# Side-chain swaps in a minibinder against an Oceanithermus YvlB protein

The target was the YvlB N-terminal domain-containing protein from Oceanithermus.

Target sequence: MNEERKRILQMLAEGQITTEEAAELIEALGDAPHADAELRPGGPARLLRIYVHDPEDATEVKVNLPLALARFALKFIPEEQRAQIAEAGFDLDELLASLKSETPEGRLVELEQADGTRVIIEVV

Starting binder: SERERRELRAIRSLSGSFRRRLERRVEEIEREAGGRFTRRERREIIRRLVVKASKIIARALAEAD

Backbone model:
């Protein structure tokens, strides 16, 4: 059993996630038991892609995460960072709701400025 | 212009409640500044807010990756 699966099972045992959340995370890792591959609900793992480039402070960040892992990571952003996000007017709960498996493929946020600033948040 | 329409479309991809929260935040900033912003200034503030929040989210998720 790999380290990611062990950590997911530990979080389930500690009550940090539900059984359904654990199953989604394990499926998102793409290492499901062989016998169940054809019988799993849903299709291939979808990805949340985030690209941010801010030339003002030389920030460049790229994220490519399966949706289930992205939803999980968003739920566990530390309170200080969540407060900063909320002060900017972002609603993480609404973003979480938009990352469900039935969400259509597409760009959730797209911003481009002449100075080279670029933000893309998308489901692919 | 086409560039301006593209920038406006990017903001339109946000949900209506999310857009309303950003506009509410801009109104708070106007009150603190003691005046009203032009339409162009309001759009620029919204862009800055989106960039700020997106950087925090992206950095947090990159650490989980």
């Amino acid at each position: 059993m790999n380290e990611e699966r062990k950590r997911i099972l530990q979080m389930l045992a500690e009550g940090q996630i539900t059984t359904e959340e654990a199953a989604e995370l394990i499926e998102a890792l793409g290492d499901a038991p062989h016998a169940d591959a054809e019988l799993r609900p849903g299709g291939p793992a979808r990805l949340l892609r985030i690209y941010v480039h801010d030339p003002e402070d030389a920030t460049e960040v790229k994220v490519n995460l399966p949706l289930a892992l992205a939803r999980f990571a968003l739920k566990f952003i530390p309170e200080e960072q969540r407060a900063q996000i909320a002060e900017a007017g972002f609603d993480l709960d609404e973003l979480l709701a938009s990352l469900k498996s039935e969400t259509p493929e597409g760009r959730l946020v797209e911003l481009e400025q002449a100075d080279g600033t670029r933000v893309i948040i998308e489901v692919v | 212009s086409e560039r301006e329409r593209r920038e406006l479309r990017a903001i339109r991809s946000l949900s209506g409640s999310f857009r309303r929260r950003l506009e509410r935040r801009v109104e708070e900033i106007e009150r603190e500044a003691g005046g009203r912003f032009t339409r162009r200034e309001r759009r620029e503030i919204i862009r800055r807010l989106v960039v700020k929040a997106s950087k925090i989210i992206a950095r947090a998720l990159a650490e989980a990756d």

All structures and binding outcomes here were computed, not measured.

## Round 1: E7Q/A58M

The E7Q/A58M variant was a weaker predicted binder than the starting design and was dropped. Binder Glu7, in helix 1, had made no lasting contact, while Ala58, in helix 3, had rested against target Val61. The variant could not be placed reliably. Methionine may have crowded that strand, although neither swap was tested alone.

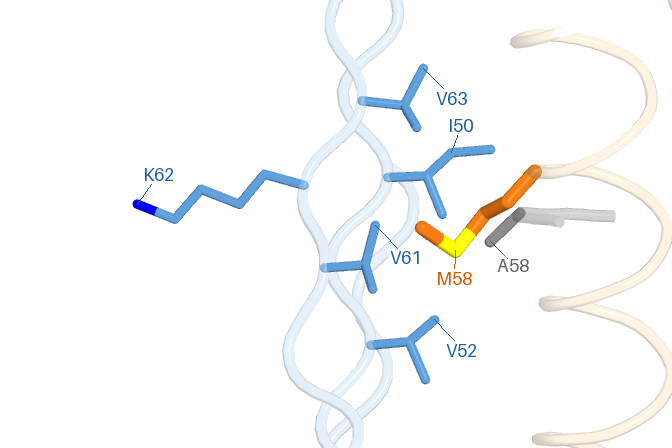
A58M beside target Val52, Val61 and Val63, with the old side chain gray, the new one orange and target residues blue. These views use one predicted model apiece and draw its polar contacts as dashes; the text follows the consensus of the predictions, so the two can differ.

## Round 2: I57P/D65E

I57P/D65E brought a large loss of predicted affinity and was discarded. Binder Ile57, in helix 3, had packed against target Ile85, Phe90 and Leu92, and the terminal Asp65 against target Leu65. No dependable pose emerged. Proline lacks a backbone NH and may have disrupted the helix.

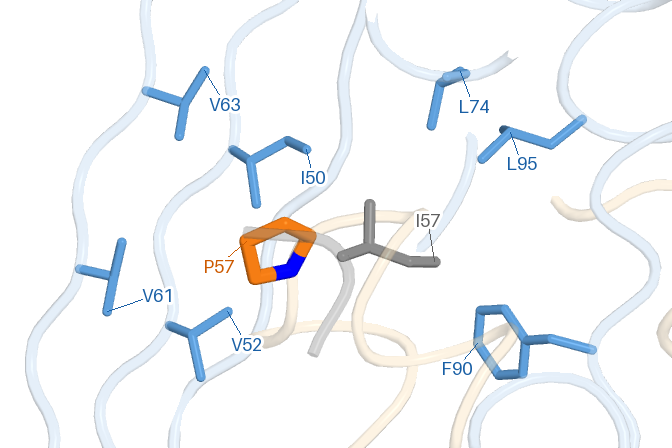
I57P, overlaid on the earlier pose, near target Leu74, Phe90 and Leu95.

## Round 3: S13Y/R21M

S13Y/R21M appeared to improve predicted binding and became the best design so far. On the binder's strand, Ser13 had only grazed the target, whereas Tyr13 packed against target Arg107 and Leu108 and formed a backbone hydrogen bond with Glu110. Binder Ser15 also gained one with target Leu108. In helix 2, Met21 traded arginine's salt bridge to target Asp91 for packing on Glu94. Better strand pairing plausibly outweighed the lost bridge.

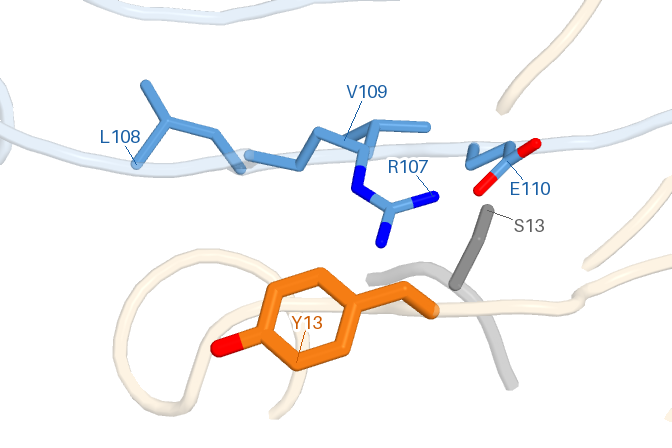
S13Y beside target Arg107 to Glu110, with the old binder overlaid on the new pose.

## Round 4: V50I/V51R

Set against the best design so far, the V50I/V51R variant was a stronger predicted binder and was kept. In helix 3, Val50 had touched target Leu111, and the larger Ile50 also reached Val109 and Val119. Val51 had lain against target Leu111 and Thr117; Arg51 formed salt bridges with Asp54, Glu56 and Asp115 and a hydrogen bond with Thr117. Both added nonpolar bulk and charge pairing may have helped.

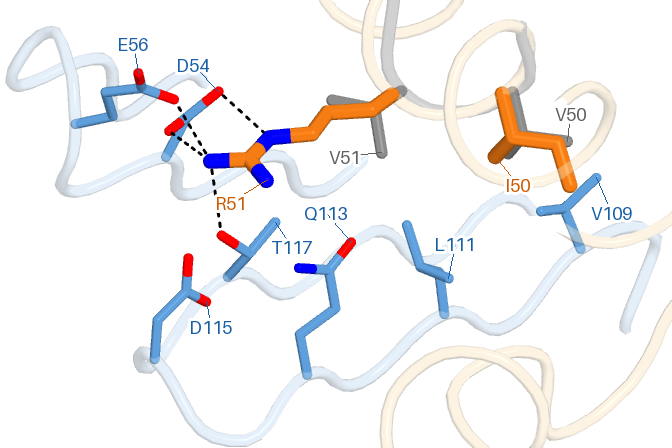
V50I/V51R among target Asp54, Glu56, Val109, Leu111, Asp115 and Thr117.

## Round 5: R25P/I50L

Predicted affinity fell sharply with R25P/I50L, which was rejected. Binder Arg25, in helix 2, had hydrogen-bonded to the backbone of target Glu87 and packed on Gly89, while Ile50 had covered target Val109, Leu111 and Val119. The variant's position was uncertain. A helix-breaking proline seemed a likelier cause than the conservative leucine swap.

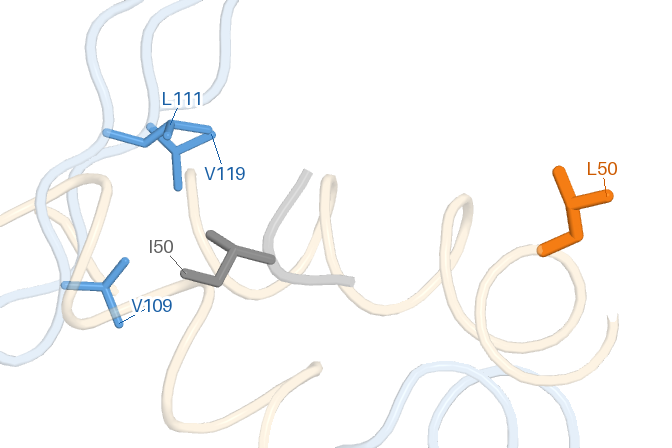
I50L, overlaid on the earlier pose, beside target Val109, Leu111 and Val119.

## Round 6: R12N/L49S/E63N

R12N/L49S/E63N appeared to have little effect on predicted binding and was not adopted. On the binder's strand, Asn12 kept arginine's packing and backbone hydrogen bond with target Glu110. In helix 3, Ser49 replaced leucine's packing on target Ala88 with a hydrogen bond to its backbone, and Asn63 lost only a glancing contact with target Gln81. The main contacts were thus retained or replaced, which may explain the tie.

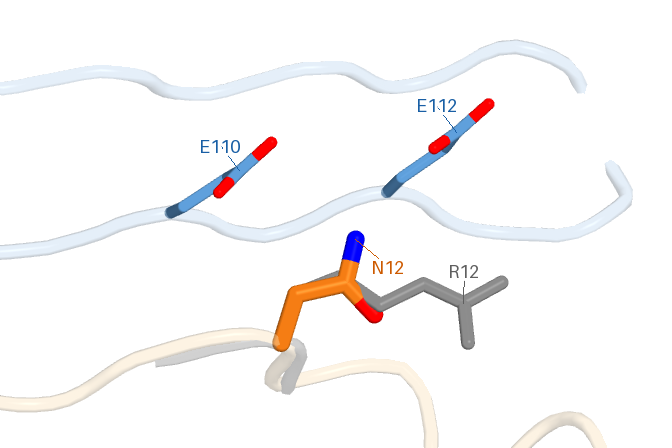
R12N beside target Glu110 and Glu112.

## Round 7: R12G/R51A

The R12G/R51A variant was a much weaker predicted binder than the best design so far, had no reliable pose and was dropped. Alanine could not reproduce binder Arg51's salt bridges to target Asp54, Glu56 and Asp115. Glycine at position 12, being very flexible, may also have loosened the strand's pairing with target Glu110.

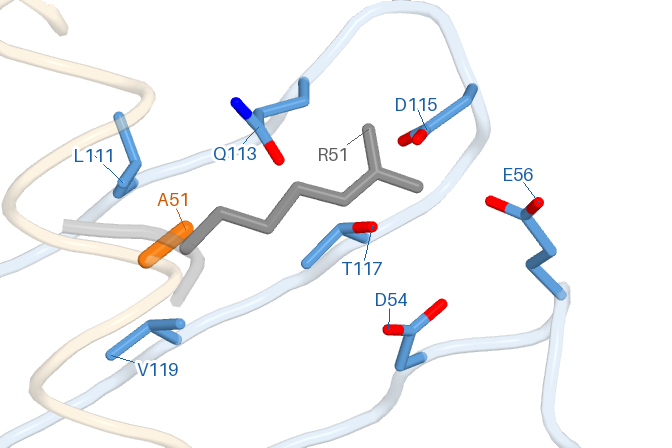
R51A near target Asp54, Glu56, Asp115 and Thr117.

## Round 8: D65Q

D65Q gave a gain in predicted affinity and was carried forward. The binder's terminal Asp65 had only packed against target Leu65. Gln65 kept that contact, added target Val63 and hydrogen-bonded to the backbone of Lys62 and Asn64. A longer, neutral amide, able to donate and accept hydrogen bonds, probably suited this strand edge better than a carboxylate.

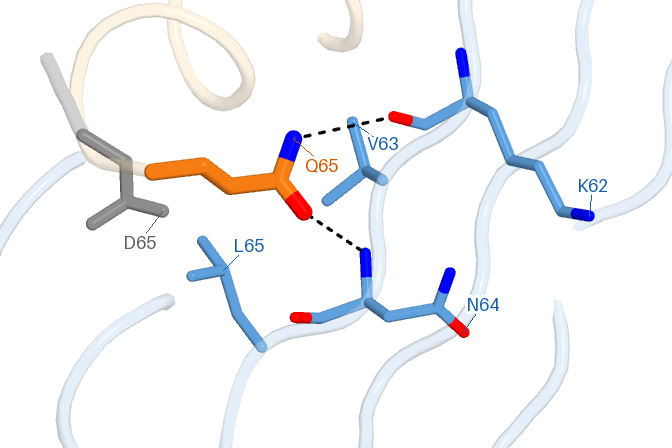
D65Q along target Lys62, Val63, Asn64 and Leu65.

## Round 9: I11Y/L14Y/F18P

I11Y/L14Y/F18P appeared to impair predicted binding and was set aside. Tyr11, just before the binder's strand, turned a marginal contact into backbone bonding with target Glu110 and packing on Leu111. Within the strand, Tyr14 engaged target Leu108 where leucine had touched Val109. In helix 2, Phe18 had contacted target Phe90, Leu95, Leu108 and Val109, but Pro18 kept only Leu95. Losing this aromatic packing, along with binder Tyr13's, may have outweighed the additions.

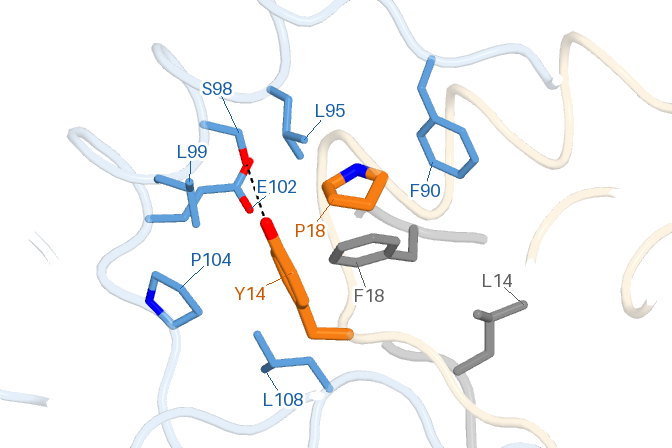
F18P and L14Y near target Phe90, Leu95 and Leu108.

## Round 10: L22W/A53Q

The L22W/A53Q variant was predicted to bind far more weakly than the best design so far and was discarded. In helix 2, Trp22 contacted target Val109 in place of leucine's partner, Phe90. In helix 3, Gln53 kept alanine's contact with target Phe90 and added a hydrogen bond to the Ala88 backbone. Binder Tyr13's packing and Arg12's salt bridge to target Glu112 were lost, suggesting that the added bulk disturbed the strand.

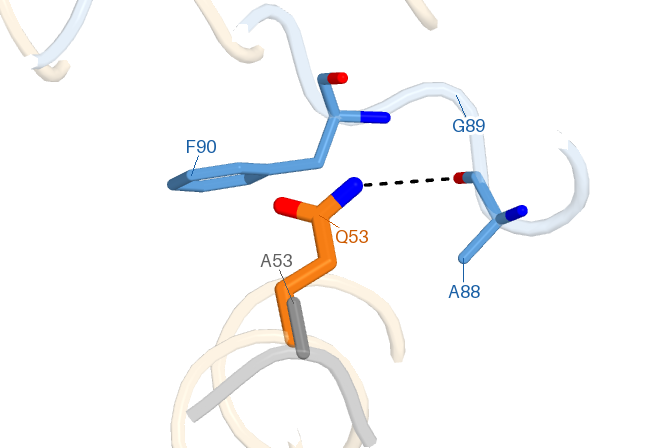
A53Q beside target Ala88, Gly89 and Phe90.

## Round 11: M21R/K55H

M21R/K55H caused a large drop in predicted affinity and was rejected. Binder Met21 had packed on target Phe90, Asp91 and Glu94, and Lys55, in helix 3, had formed salt bridges with target Asp54 and Asp57. No trustworthy pose remained. Since the starting design had accommodated Arg21, the shorter, mostly uncharged histidine was the likelier cause.

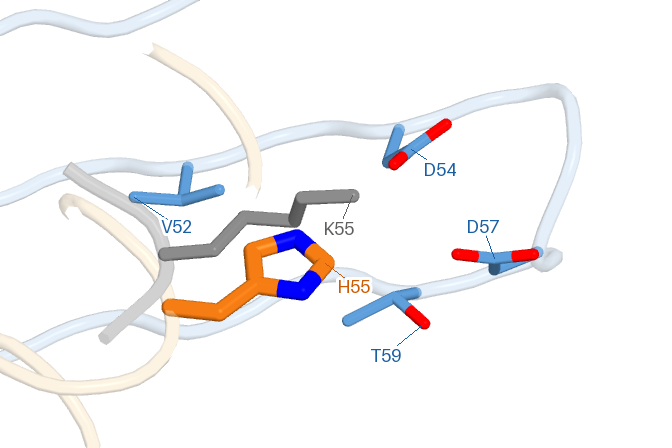
K55H near target Val52, Asp54, Asp57 and Thr59.

## Round 12: S15D/K52S

S15D/K52S appeared to impair predicted binding severely and was dropped. Binder Ser15, in the loop after the strand, had packed and backbone-bonded with target Leu108; Asp15 merely brushed Ser98. Position 52, in helix 3, stayed marginal. Binder Ala10 and Arg12 also lost their backbone bonds to target Glu112 and Glu110, so a charge beside nonpolar Leu108 may have unzipped the strand pairing.

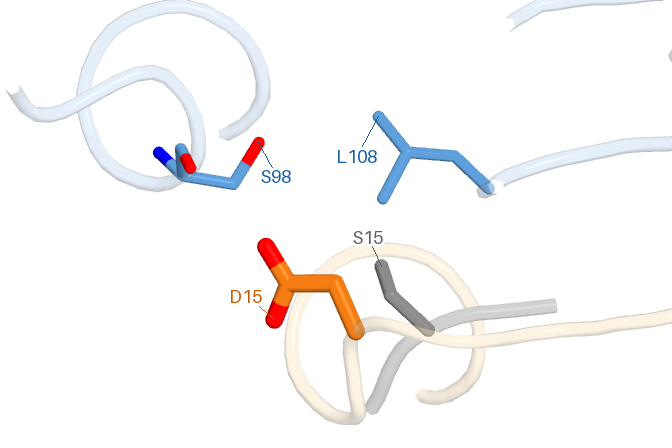
S15D with target Ser98 and Leu108, the old binder overlaid on the new pose.

## Round 13: Y13N/S17H

Compared with the best design so far, the Y13N/S17H variant was a weaker predicted binder and was not kept. Binder Asn13 retained the backbone bond to target Glu110 and made further contact with it, but gave up tyrosine's packing on Arg107 and Leu108. In helix 2, His17 packed on target Glu94 and Ser98, which serine had only skimmed. These additions apparently did not make up for the ring.

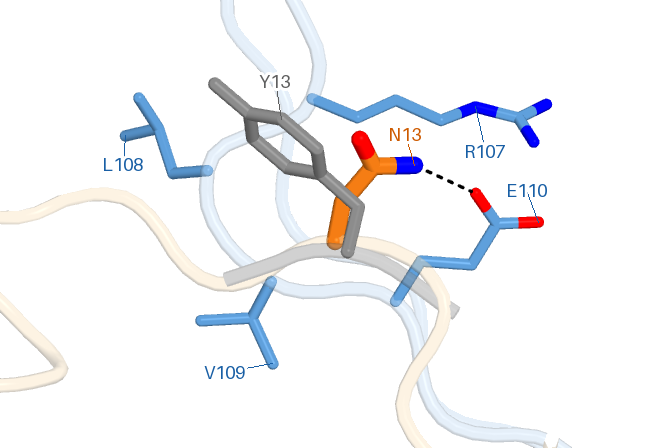
Y13N beside target Arg107, Leu108 and Glu110.

## Round 14: L49E

L49E lowered predicted affinity and was rejected. Binder Glu49, in helix 3, packed on target Ala88 as leucine had, so the contacts did not explain the loss. Repulsion from neighboring target Glu87 was a possibility, consistent with the earlier tolerance of neutral serine.

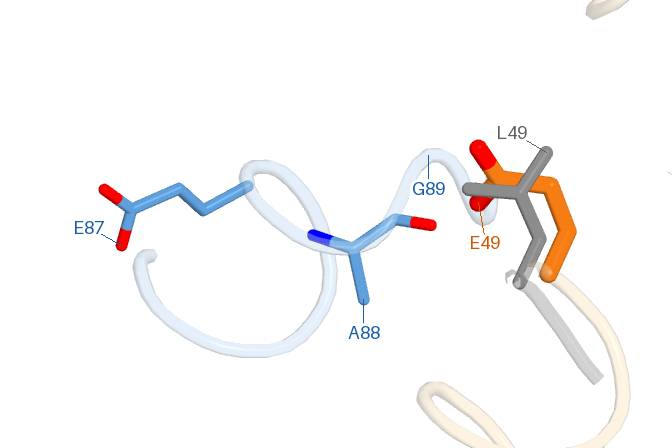
L49E beside target Glu87, Ala88 and Gly89.

## Round 15: Y13N/L14K/L49Y

Y13N/L14K/L49Y appeared to weaken predicted binding greatly and was discarded. Binder Asn13 held none of tyrosine's contacts, Lys14 touched target Pro104 instead of Val109, and Ala10 and Arg12 lost their backbone bonds to the target. Tyr49 extended leucine's contact with target Ala88 to Gly89. Because Asn13 had stayed paired in round 13, replacing nonpolar Leu14 with a charged residue may have helped detach the strand.

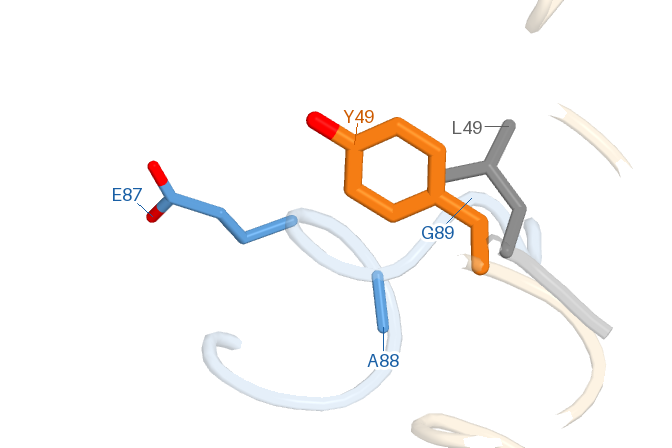
L49Y beside target Glu87, Ala88 and Gly89.

## Round 16: S17E/A53G/I57L

The S17E/A53G/I57L variant was a stronger predicted binder than the best design so far and replaced it. Binder Glu17 lost serine's faint contacts, and Gly53 only grazed target Ala88 and Phe90, where alanine had packed on Phe90. Leu57 kept isoleucine's contacts with target Ile85 and Phe90 and also reached target Ile50. Leucine may have fitted this pocket better, although no swap was isolated.

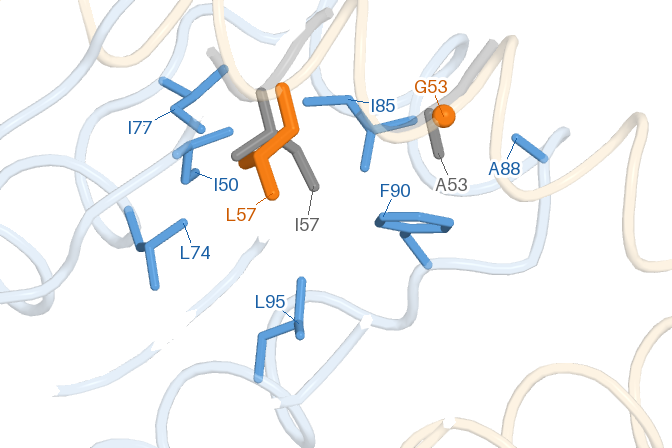
I57L and A53G near target Ile50, Ile85, Ala88 and Phe90.

## Final design and target preferences

The round 16 variant was the best overall, with a confidently modelled interface and far better predicted binding than the start. It carried S13Y/S17E/R21M/V50I/V51R/A53G/I57L/D65Q.

Final binder: SERERRELRAIRYLSGEFRRMLERRVEEIEREAGGRFTRRERREIIRRLIRKGSKILARALAEAQ

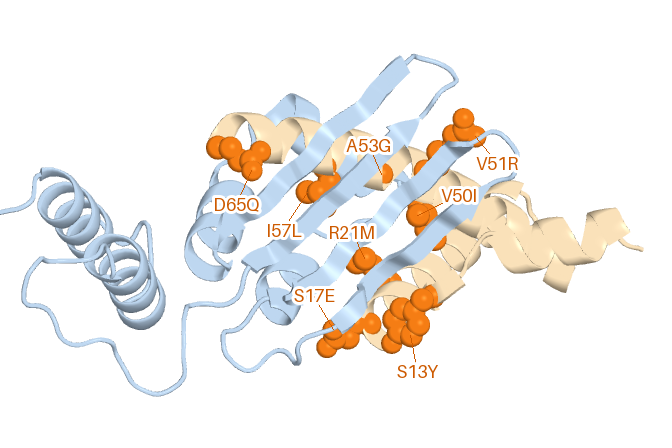
The final complex, with the target pale blue, the binder pale orange and side chains changed from the start as orange spheres.

The predictions favored a binder whose residues 10 to 15 paired by backbone with target Leu108 to Glu112, with an aromatic ring at 13, leucine at 14 and serine at 15. They also favored nonpolar side chains on the target's hydrophobic surface: binder Phe18, Met21 and Leu22 around Phe90 and Leu95, Ile50 on Leu111, Leu57 on Ile85 and Phe90, and Leu61 on Val63, Ala73 and Leu74. Long, positive side chains at binder positions 51 and 55 matched target Asp54, Glu56, Asp57 and Asp115, and glutamine at 65 suited the target backbone at Lys62 and Asn64.

The predictions disfavored an acidic residue at binder position 49. With less certainty, because the swaps came in groups, they argued against prolines in the contacting helices, glycine at 12, charges at 14 or 15, added bulk at 22, 53 or 58, and removing the positive charge at 51 or 55.